# Side-chain swaps in a nanobody against a Corynebacterium protein

The target was the molybdopterin dinucleotide-binding domain-containing protein from Corynebacterium.

Target sequence: MGLLSRARQLLGLGHTPLVDFPDRFEPLDVDKLEVHTAKLSPDTEEKMVIVTTSAAALDRIAAGGAVQLRREGERDVTFVPVEREAVPVLDPKLGWIIPITPATAKELAELPKGPGEHELSALHLGLIVE

Starting nanobody, numbered sequentially along the chain: QVQLVESGGGLAQAGGSLRLSCAASGRTSSINVMAWFRQPPGKEREFVAAGTWSGGSTYYADSVKGRFTISRDNAKNTVYLQMNSLKPEDTAVYYCAAATGYISTESEEYDYWGQGTQVTVSS

Structure prediction before any mutation:
């Protein structure tokens, strides 16, 4: 927790982090891109967002810049660097906006290569690598 | 079930301010996302702003960025929309909505809705 985070907390009169679509991002065409939503369990209405993509895309997201994954027939998925945890956003015009903290980017960089299913530390976010 | 009640609408001059409130009651532990939509006269309902109870996220429509601020008081289960620099184009019925999991700008992604509060901005 940095000094800027404490300052905002002290000044925060209900203030929350802004998730915004980035002005600049790296577009990346991928051969695997799907997004599904699922309940965390039968006993909750809380949902998680599960992104399926390739290991090569993961490396690009883990590098810490804004990256937009694209696949014909699928909504675009834009990963956006943020300082604090935030939830995914679905916008019909922009597709999915997935916030990624530096901690989550590091987590992505440390994932095993190859296929796998991963529940990330990010709020309500899952990842399937194929 | 969750019930949502909006308040704070009314008449404002262009350039003025209003603060809307949305009080949530019932089984509020089943929701995570609170959003504001609006329906201008003769137009479809459109997304305005959304935020989470957890405080992790806010998201705004381009038309209101920098002018409107969503905030919350979790002790009161209440979400606010501070509307500054109002324009005649902001005239609409404003609705509070709630869902789980993620923010969406699509109204069909929201399970609970308030009755709406009228905001009128004159020139």
């Amino acid at each position: 927790m940095g000094l800027l985070s404490r300052a905002r907390q002290l000044l925060g009169l209900g203030h929350t982090p802004l998730v915004d679509f980035p002005d600049r991002f790296e577009p990346l065409d991928v051969d695997k891109l799907e997004v599904h939503t699922a309940k965390l369990s039968p006993d909750t209405e809380e949902k998680m967002v599960i992104v399926t993509t390739s290991a090569a895309a993961l490396d690009r997201i883990a590098a810490g810049g804004a990256v937009q994954l694209r696949r014909e027939g699928e909504r675009d998925v834009t990963f956006v660097p943020v300082e604090r945890e935030a939830v995914p956003v679905l916008d019909p015009k922009l597709g999915w906006i997935i916030p990624i903290t530096p901690a989550t980017a590091k987590e992505l960089a440390e994932l095993p290569k190859g296929p796998g299913e991963h529940e990330l530390s990010a709020l309500h976010l899952g990842l399937i690598v194929e | 079930q969750v019930q949502l009640v909006e308040s704070g609408g009314g008449l404002a001059q262009a350039g003025g301010s209003l603060r809307l409130s949305c009080a949530a009651s019932g089984r509020t532990s089943s929701i995570n996302v609170m959003a504001w939509f609006r329906q201008p006269p003769g137009k479809e309902r459109e997304f305005v702003a959304a935020g989470t109870w957890s405080g992790g996220s806010t998201y705004y429509a381009d038309s209101v960025k920098g002018r409107f601020t969503i905030s919350r008081d979790n002790a009161k289960n209440t979400v606010y929309l501070q509307m500054n620099s109002l324009k005649p184009e902001d005239t609409a019925v404003y609705y509070c909505a709630a869902a789980t999991g993620y923010i969406s700008t699509e109204s069909e992604e929201y399970d609970y809705w308030g009755q709406g509060t009228q905001v009128t901005v004159s020139s």

All structures and binding outcomes here were predicted by computation, and none came from an assay.

## Trial 1: T105Y

When it came to T105Y, predicted binding stayed about where it was. In CDR3, Thr105 had touched target Asp91 and formed a backbone hydrogen bond with Leu90. Tyrosine kept both and reached target Pro92, but the pose shifted and CDR2 lost hydrogen bonds to target Val19 and Val87, perhaps offsetting the gain. The starting design remained the template, the best design so far and the base for further swaps.

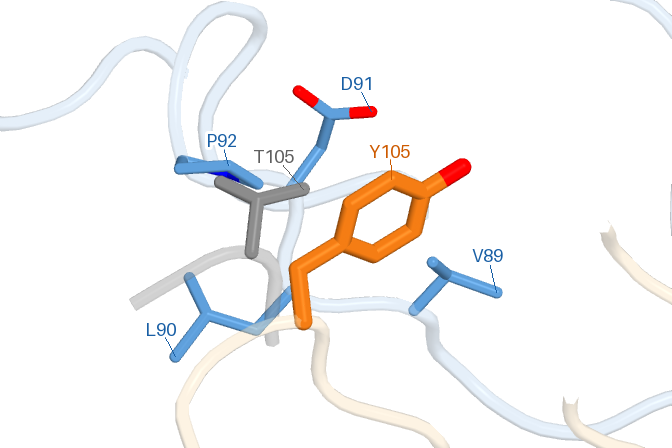
T105Y, with the old side chain gray, the new one orange, and target Val89, Leu90, Asp91 and Pro92 blue. These views use one predicted model apiece and draw its polar contacts as dashes; the text follows the consensus of the predictions, so the two can differ.

## Trial 2: Y102N

For Y102N, the direction of predicted binding was steeply downward. Tyr102 in CDR3 had nestled against target Thr37, Val49, Pro88, Leu90 and Trp96, whereas the asparagine variant could not be placed reliably. A small polar side chain probably could not fill this largely hydrophobic site. The swap was dropped.

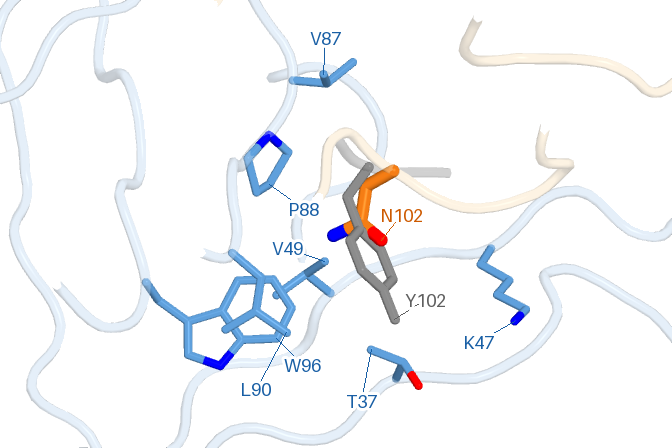
Y102N laid onto the earlier pose, among target residues including Thr37, Val49, Pro88 and Trp96.

## Trial 3: T58L

Next to the template, the T58L variant was predicted to bind better. Thr58 in CDR2 had touched target Thr16 and hydrogen-bonded to the backbone of Pro17 and Val19. Leucine kept these partners, now bonding entirely through its backbone, and added contact with target Leu18. That hydrophobic pairing plausibly helped, although binder Tyr102 lost touch with target Leu90. This variant became the template.

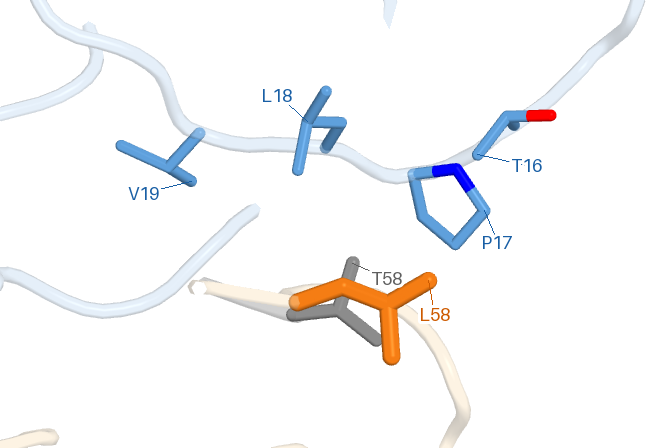
T58L beside target Thr16, Pro17, Leu18 and Val19.

## Trial 4: G56H, L58M and I103T

Together, G56H, L58M and I103T seemed to hurt predicted binding badly, and no dependable pose emerged. Binder Gly56 had only grazed the target, while Leu58 had met target Leu18 and Ile103 had rested on target Val87 and Val89. A polar threonine may have suited those valines poorly, but no swap was isolated. None was kept.

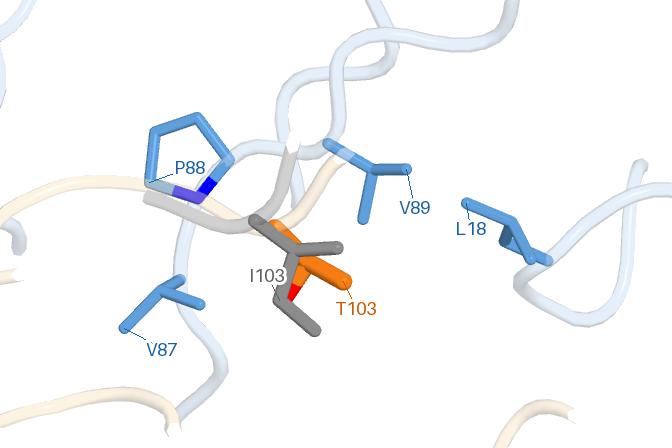
I103T with target Leu18, Val87, Pro88 and Val89.

## Trial 5: T105I

With T105I, modelled binding got worse. Like threonine, isoleucine bonded to the backbone of target Leu90 and touched Asp91, and it also reached Pro92. However, binder Leu58 lost its contact with target Leu18, which may have cost more than the new contact supplied. The template was unchanged.

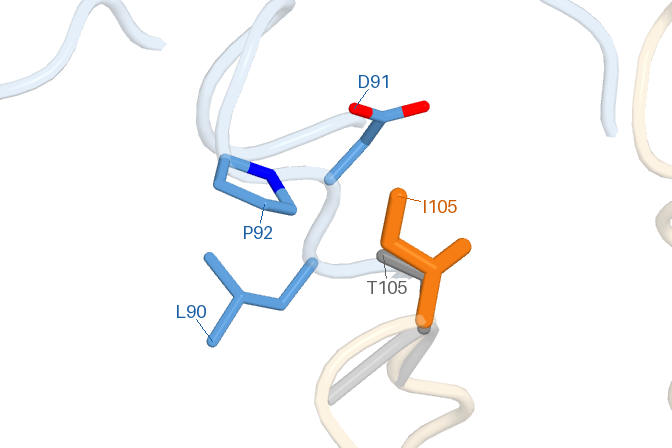
T105I near target Leu90, Asp91 and Pro92.

## Trial 6: I103V

For I103V, the binding prediction pointed downward. The shorter CDR3 residue preserved the backbone hydrogen bonds to target Pro88 and Leu90 and the contact with Val89, but no longer reached Val87. Reduced hydrophobic coverage may have mattered here, despite new contacts from binder Tyr102 and Glu109 to target Leu90. The template stood.

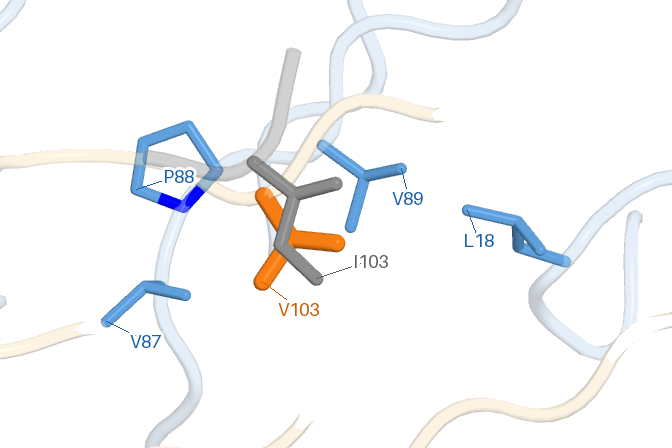
I103V alongside target Leu18, Val87, Pro88 and Val89.

## Trial 7: G56Q, L58I and Y102E

Compared with the template, the G56Q, L58I and Y102E variant was expected to bind far worse. Its pose was too uncertain to assign contacts. Putting a charge where binder Tyr102 had met target Val49, Pro88 and Trp96 was a plausible cause, consistent with Y102N, though the CDR2 swaps could have contributed. All were discarded.

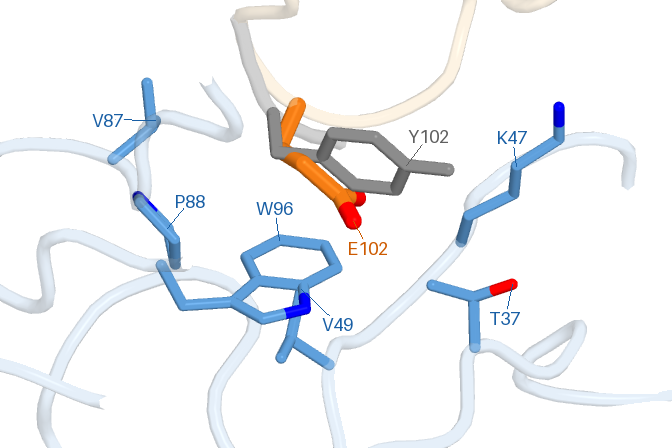
Y102E laid onto the earlier pose, near target Thr37, Val49, Pro88 and Trp96.

## Trial 8: D111F

The D111F swap appeared to hurt computed binding. Asp111 in CDR3 had only brushed target Lys47, and phenylalanine found no lasting partner. Losing a negative charge near that lysine, or leaving a ring exposed, may have been unfavorable, but the contacts explained little. Aspartate stayed.

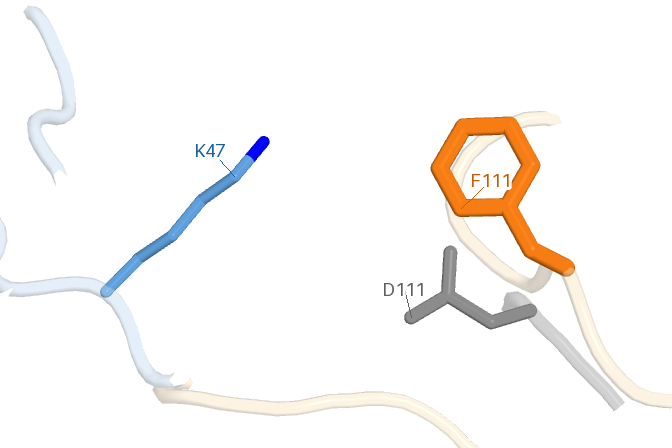
D111F with target Lys47.

## Trial 9: S104T

As for S104T, predicted binding weakened. Ser104 in CDR3 had skimmed target Leu90, and threonine gained a hydrogen bond to that residue's backbone. Meanwhile, binder Leu58 lost its backbone bond with target Pro17, suggesting that a local gain came at the expense of CDR2. Serine was retained.

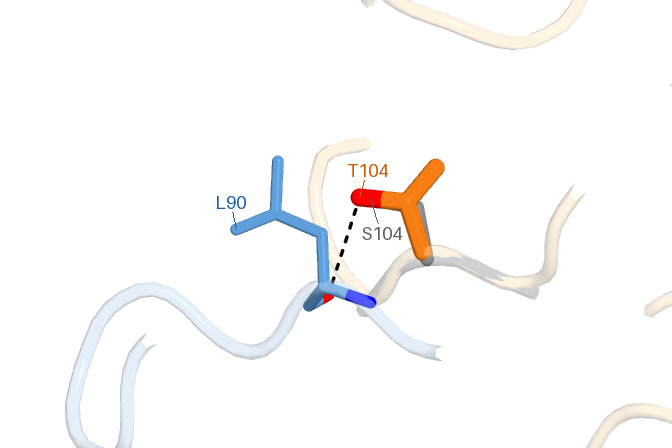
S104T beside target Leu90.

## Trial 10: Y59E, G101I and T105A

Under Y59E, G101I and T105A, modelled binding moved sharply downward. Tyr59 in CDR2 had contacted target Val89 and Ile97 and hydrogen-bonded to Asp91, whereas glutamate lay against Leu18 and Val19. Binder Ile101, like glycine, made only glancing contacts, and Ala105 kept the backbone bond to target Leu90. The pose shifted and binder Leu58 lost its backbone bonds. Repulsion between binder Glu59 and target Asp91 was one possible cause, but it was not tested alone. The set was dropped.

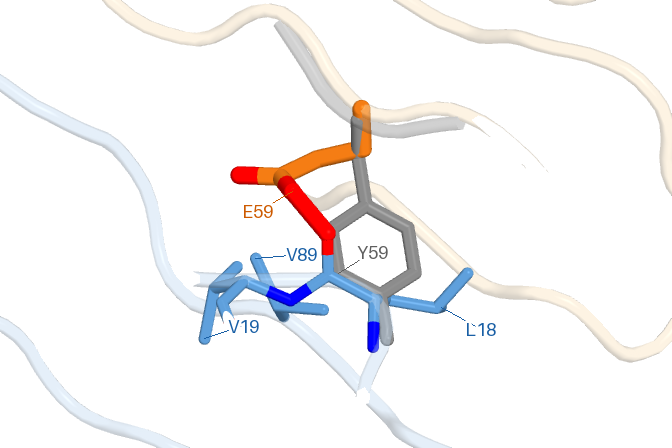
Y59E with target Leu18, Val19 and Val89, the old binder laid onto the new pose.

## Trial 11: G101R, I103F and E106W

Against the template, the G101R, I103F and E106W variant was predicted to bind far worse. It adopted a different pose, in which binder Arg101 and Trp106 had no consistent partners. The salt bridge from Glu106 to target Arg75 was gone, and binder Phe103 touched target Leu18 instead of bonding with Pro88 and Leu90. The combined bulk may have prevented CDR3 from seating. None of the swaps was kept.

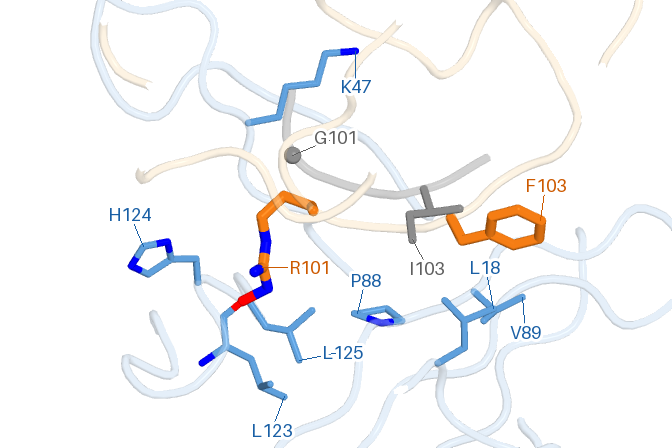
I103F and G101R among target residues including Leu18, Lys47, Pro88, Val89 and His124.

## Trial 12: Y59N

The Y59N swap seemed to do great harm to predicted binding. Asparagine touched target Val19 but gave up tyrosine's contacts with Val89, Ile97 and Asp91. Next door, binder Leu58 lost its backbone bonds to target Pro17 and Val19. As with the variant containing Y59E, this suggested that the ring helped hold CDR2 in place. Tyrosine stayed.

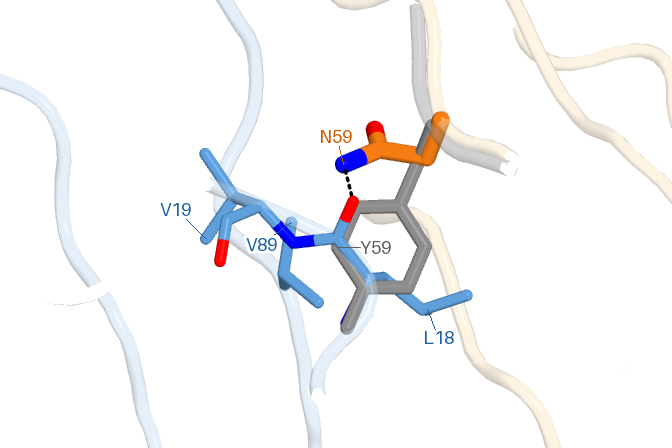
Y59N with target Leu18, Val19 and Val89, the old binder laid onto the new pose.

## Trial 13: G101Y, I103V and T105I

When it came to G101Y, I103V and T105I, predicted binding got better. Where binder Gly101 had hardly engaged, tyrosine lay against target Glu46 and His124. Binder Val103 and Ile105 kept their backbone bonds, with the valine touching target Val89 and the isoleucine Leu90 and Pro92. The pose shifted, and CDR2 lost hydrogen bonds to target Pro17 and Val87.

I103V and T105I had each been unfavorable alone on this template. Either the new ring outweighed their costs or the swaps fitted better together, and without a lone G101Y variant the question remained open. All three entered the template.

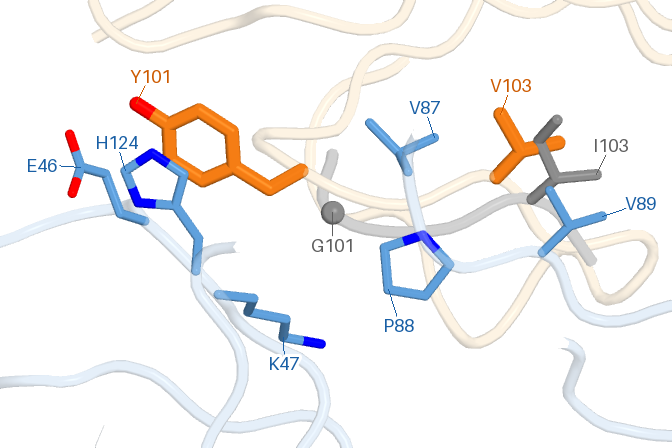
I103V and G101Y with target Glu46, Lys47, Val87, Pro88, Val89 and His124.

## Trial 14: V103Y

For V103Y, expected binding fell steeply. Tyrosine retained valine's backbone bonds and its contact with target Val89, and also reached Leu18. However, the pose shifted and binder Tyr59 came away from target Val19 and Val89. The larger ring probably competed for space that Tyr59 needed. Valine was retained.

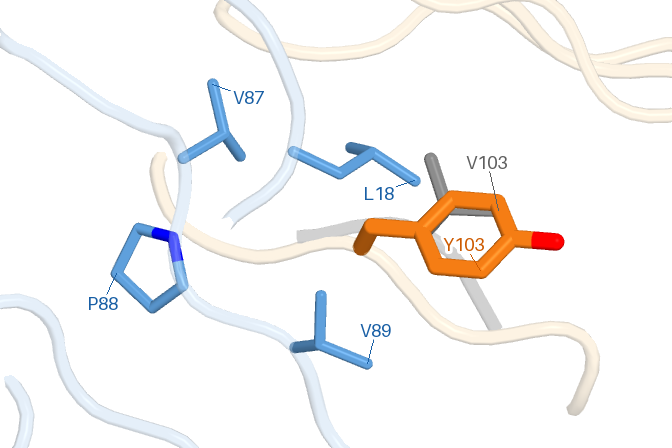
V103Y with target Leu18, Val87, Pro88 and Val89, the old binder laid onto the new pose.

## Trial 15: S57T, Y101L and Y102F

Beside the template, the S57T, Y101L and Y102F variant was computed to bind far worse. Binder Thr57 gained a hydrogen bond to the backbone of target Glu85, which serine had only grazed. Leu101 met target Lys47 and Met48 in place of Glu46 and His124. Phe102 stayed against target Val49, Pro88 and Trp96 but traded Thr37 and Lys47 for Leu90. The trial could not apportion the loss, and the template stood.

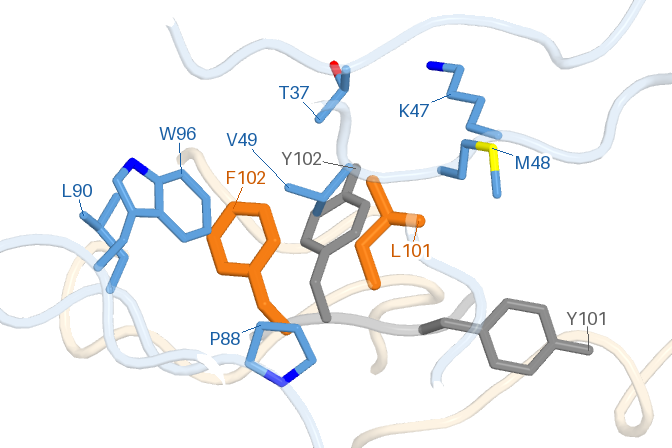
Y102F and Y101L near target Thr37, Lys47, Met48, Val49, Pro88, Leu90 and Trp96.

## Trial 16: R27Y, G56T and Y112I

The R27Y, G56T and Y112I swaps seemed to do little to predicted binding. In CDR1, Tyr27 lost arginine's faint contact with target Asp43. Binder Thr56 gained a backbone hydrogen bond to target Arg84, while Ile112 in CDR3 lost tyrosine's bond to target Glu45. These changes may have cancelled out, and none was carried forward.

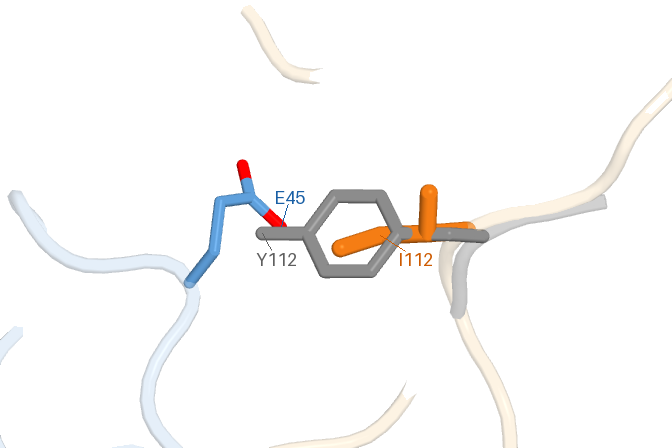
Y112I beside target Glu45.

## Trial 17: Y102F

With Y102F alone, modelled binding improved. Phenylalanine touched the same target residues as tyrosine: Thr37, Lys47, Val49, Pro88 and Trp96. Elsewhere, binder Tyr112 moved its hydrogen bond from target Glu45 to Glu46. The mostly nonpolar site may have preferred a ring without a hydroxyl. This pointed to S57T, Y101L or the combination as the trouble in trial 15. Phe102 joined the template.

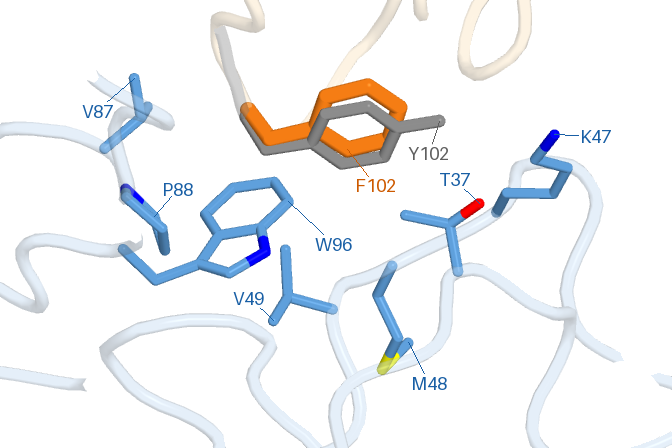
Y102F among target residues including Thr37, Lys47, Val49, Pro88 and Trp96.

## Trial 18: F102I

For F102I, the direction of predicted binding was sharply downward. Isoleucine still touched target Thr37, Val49 and Trp96 but lost Lys47 and Pro88, and binder Asp111 came close to the like-charged target Glu45. Hydrophobicity alone was apparently insufficient without the breadth of a ring. The swap was dropped.

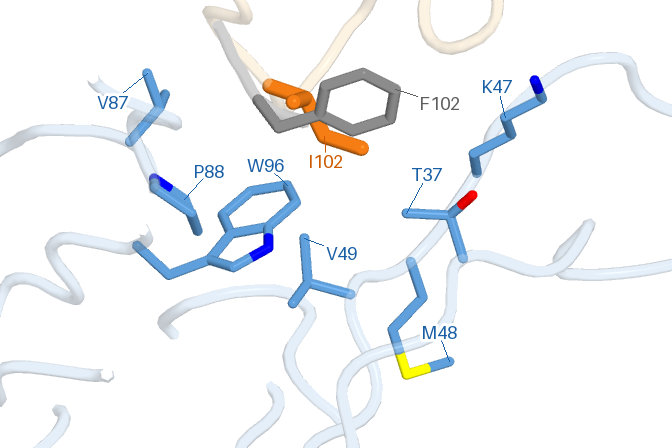
F102I among target residues including Thr37, Lys47, Val49, Pro88 and Trp96.

## The resulting design

The best design came from trial 17 and carried T58L, G101Y, Y102F, I103V and T105I. It was predicted to bind far better than the start, with a confidently modelled interface.

Final sequence: QVQLVESGGGLAQAGGSLRLSCAASGRTSSINVMAWFRQPPGKEREFVAAGTWSGGSLYYADSVKGRFTISRDNAKNTVYLQMNSLKPEDTAVYYCAAATYFVSIESEEYDYWGQGTQVTVSS

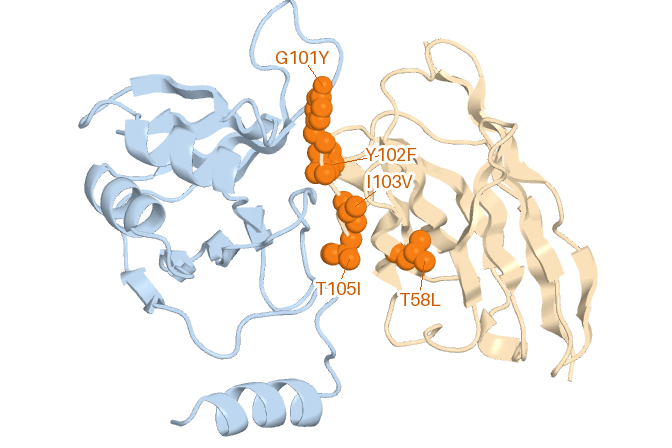
The whole final complex, with the target pale blue, the binder pale orange and side chains that differ from the start as orange spheres.

## What the predictions favored

The predictions favored a CDR3 whose backbone paired with target Pro88 and Leu90 through binder positions 103 and 105. Position 102 needed an aromatic ring against target Val49, Pro88 and Trp96, preferably phenylalanine. Position 103 suited a compact, branched hydrophobic residue beside target Val89. Binder Val103 and Ile105 were favored only as a set with Tyr101, which reached target Glu46, Met48 and His124.

In CDR2, the preference was for Tyr59 against target Leu18, Val19 and Val89. Binder Leu58 helped when introduced, although it was not among the final design's main contacts. Acidic binder residues Glu106 and Asp111 formed salt bridges with target Arg75 and Lys47, respectively, and appeared worth preserving.

The predictions argued against removing the ring at binder position 59 or 102, putting one at 103 or 111, or replacing Ser104 with threonine. They also warned against judging a swap by its own contacts, since a gain in CDR3 sometimes loosened CDR2.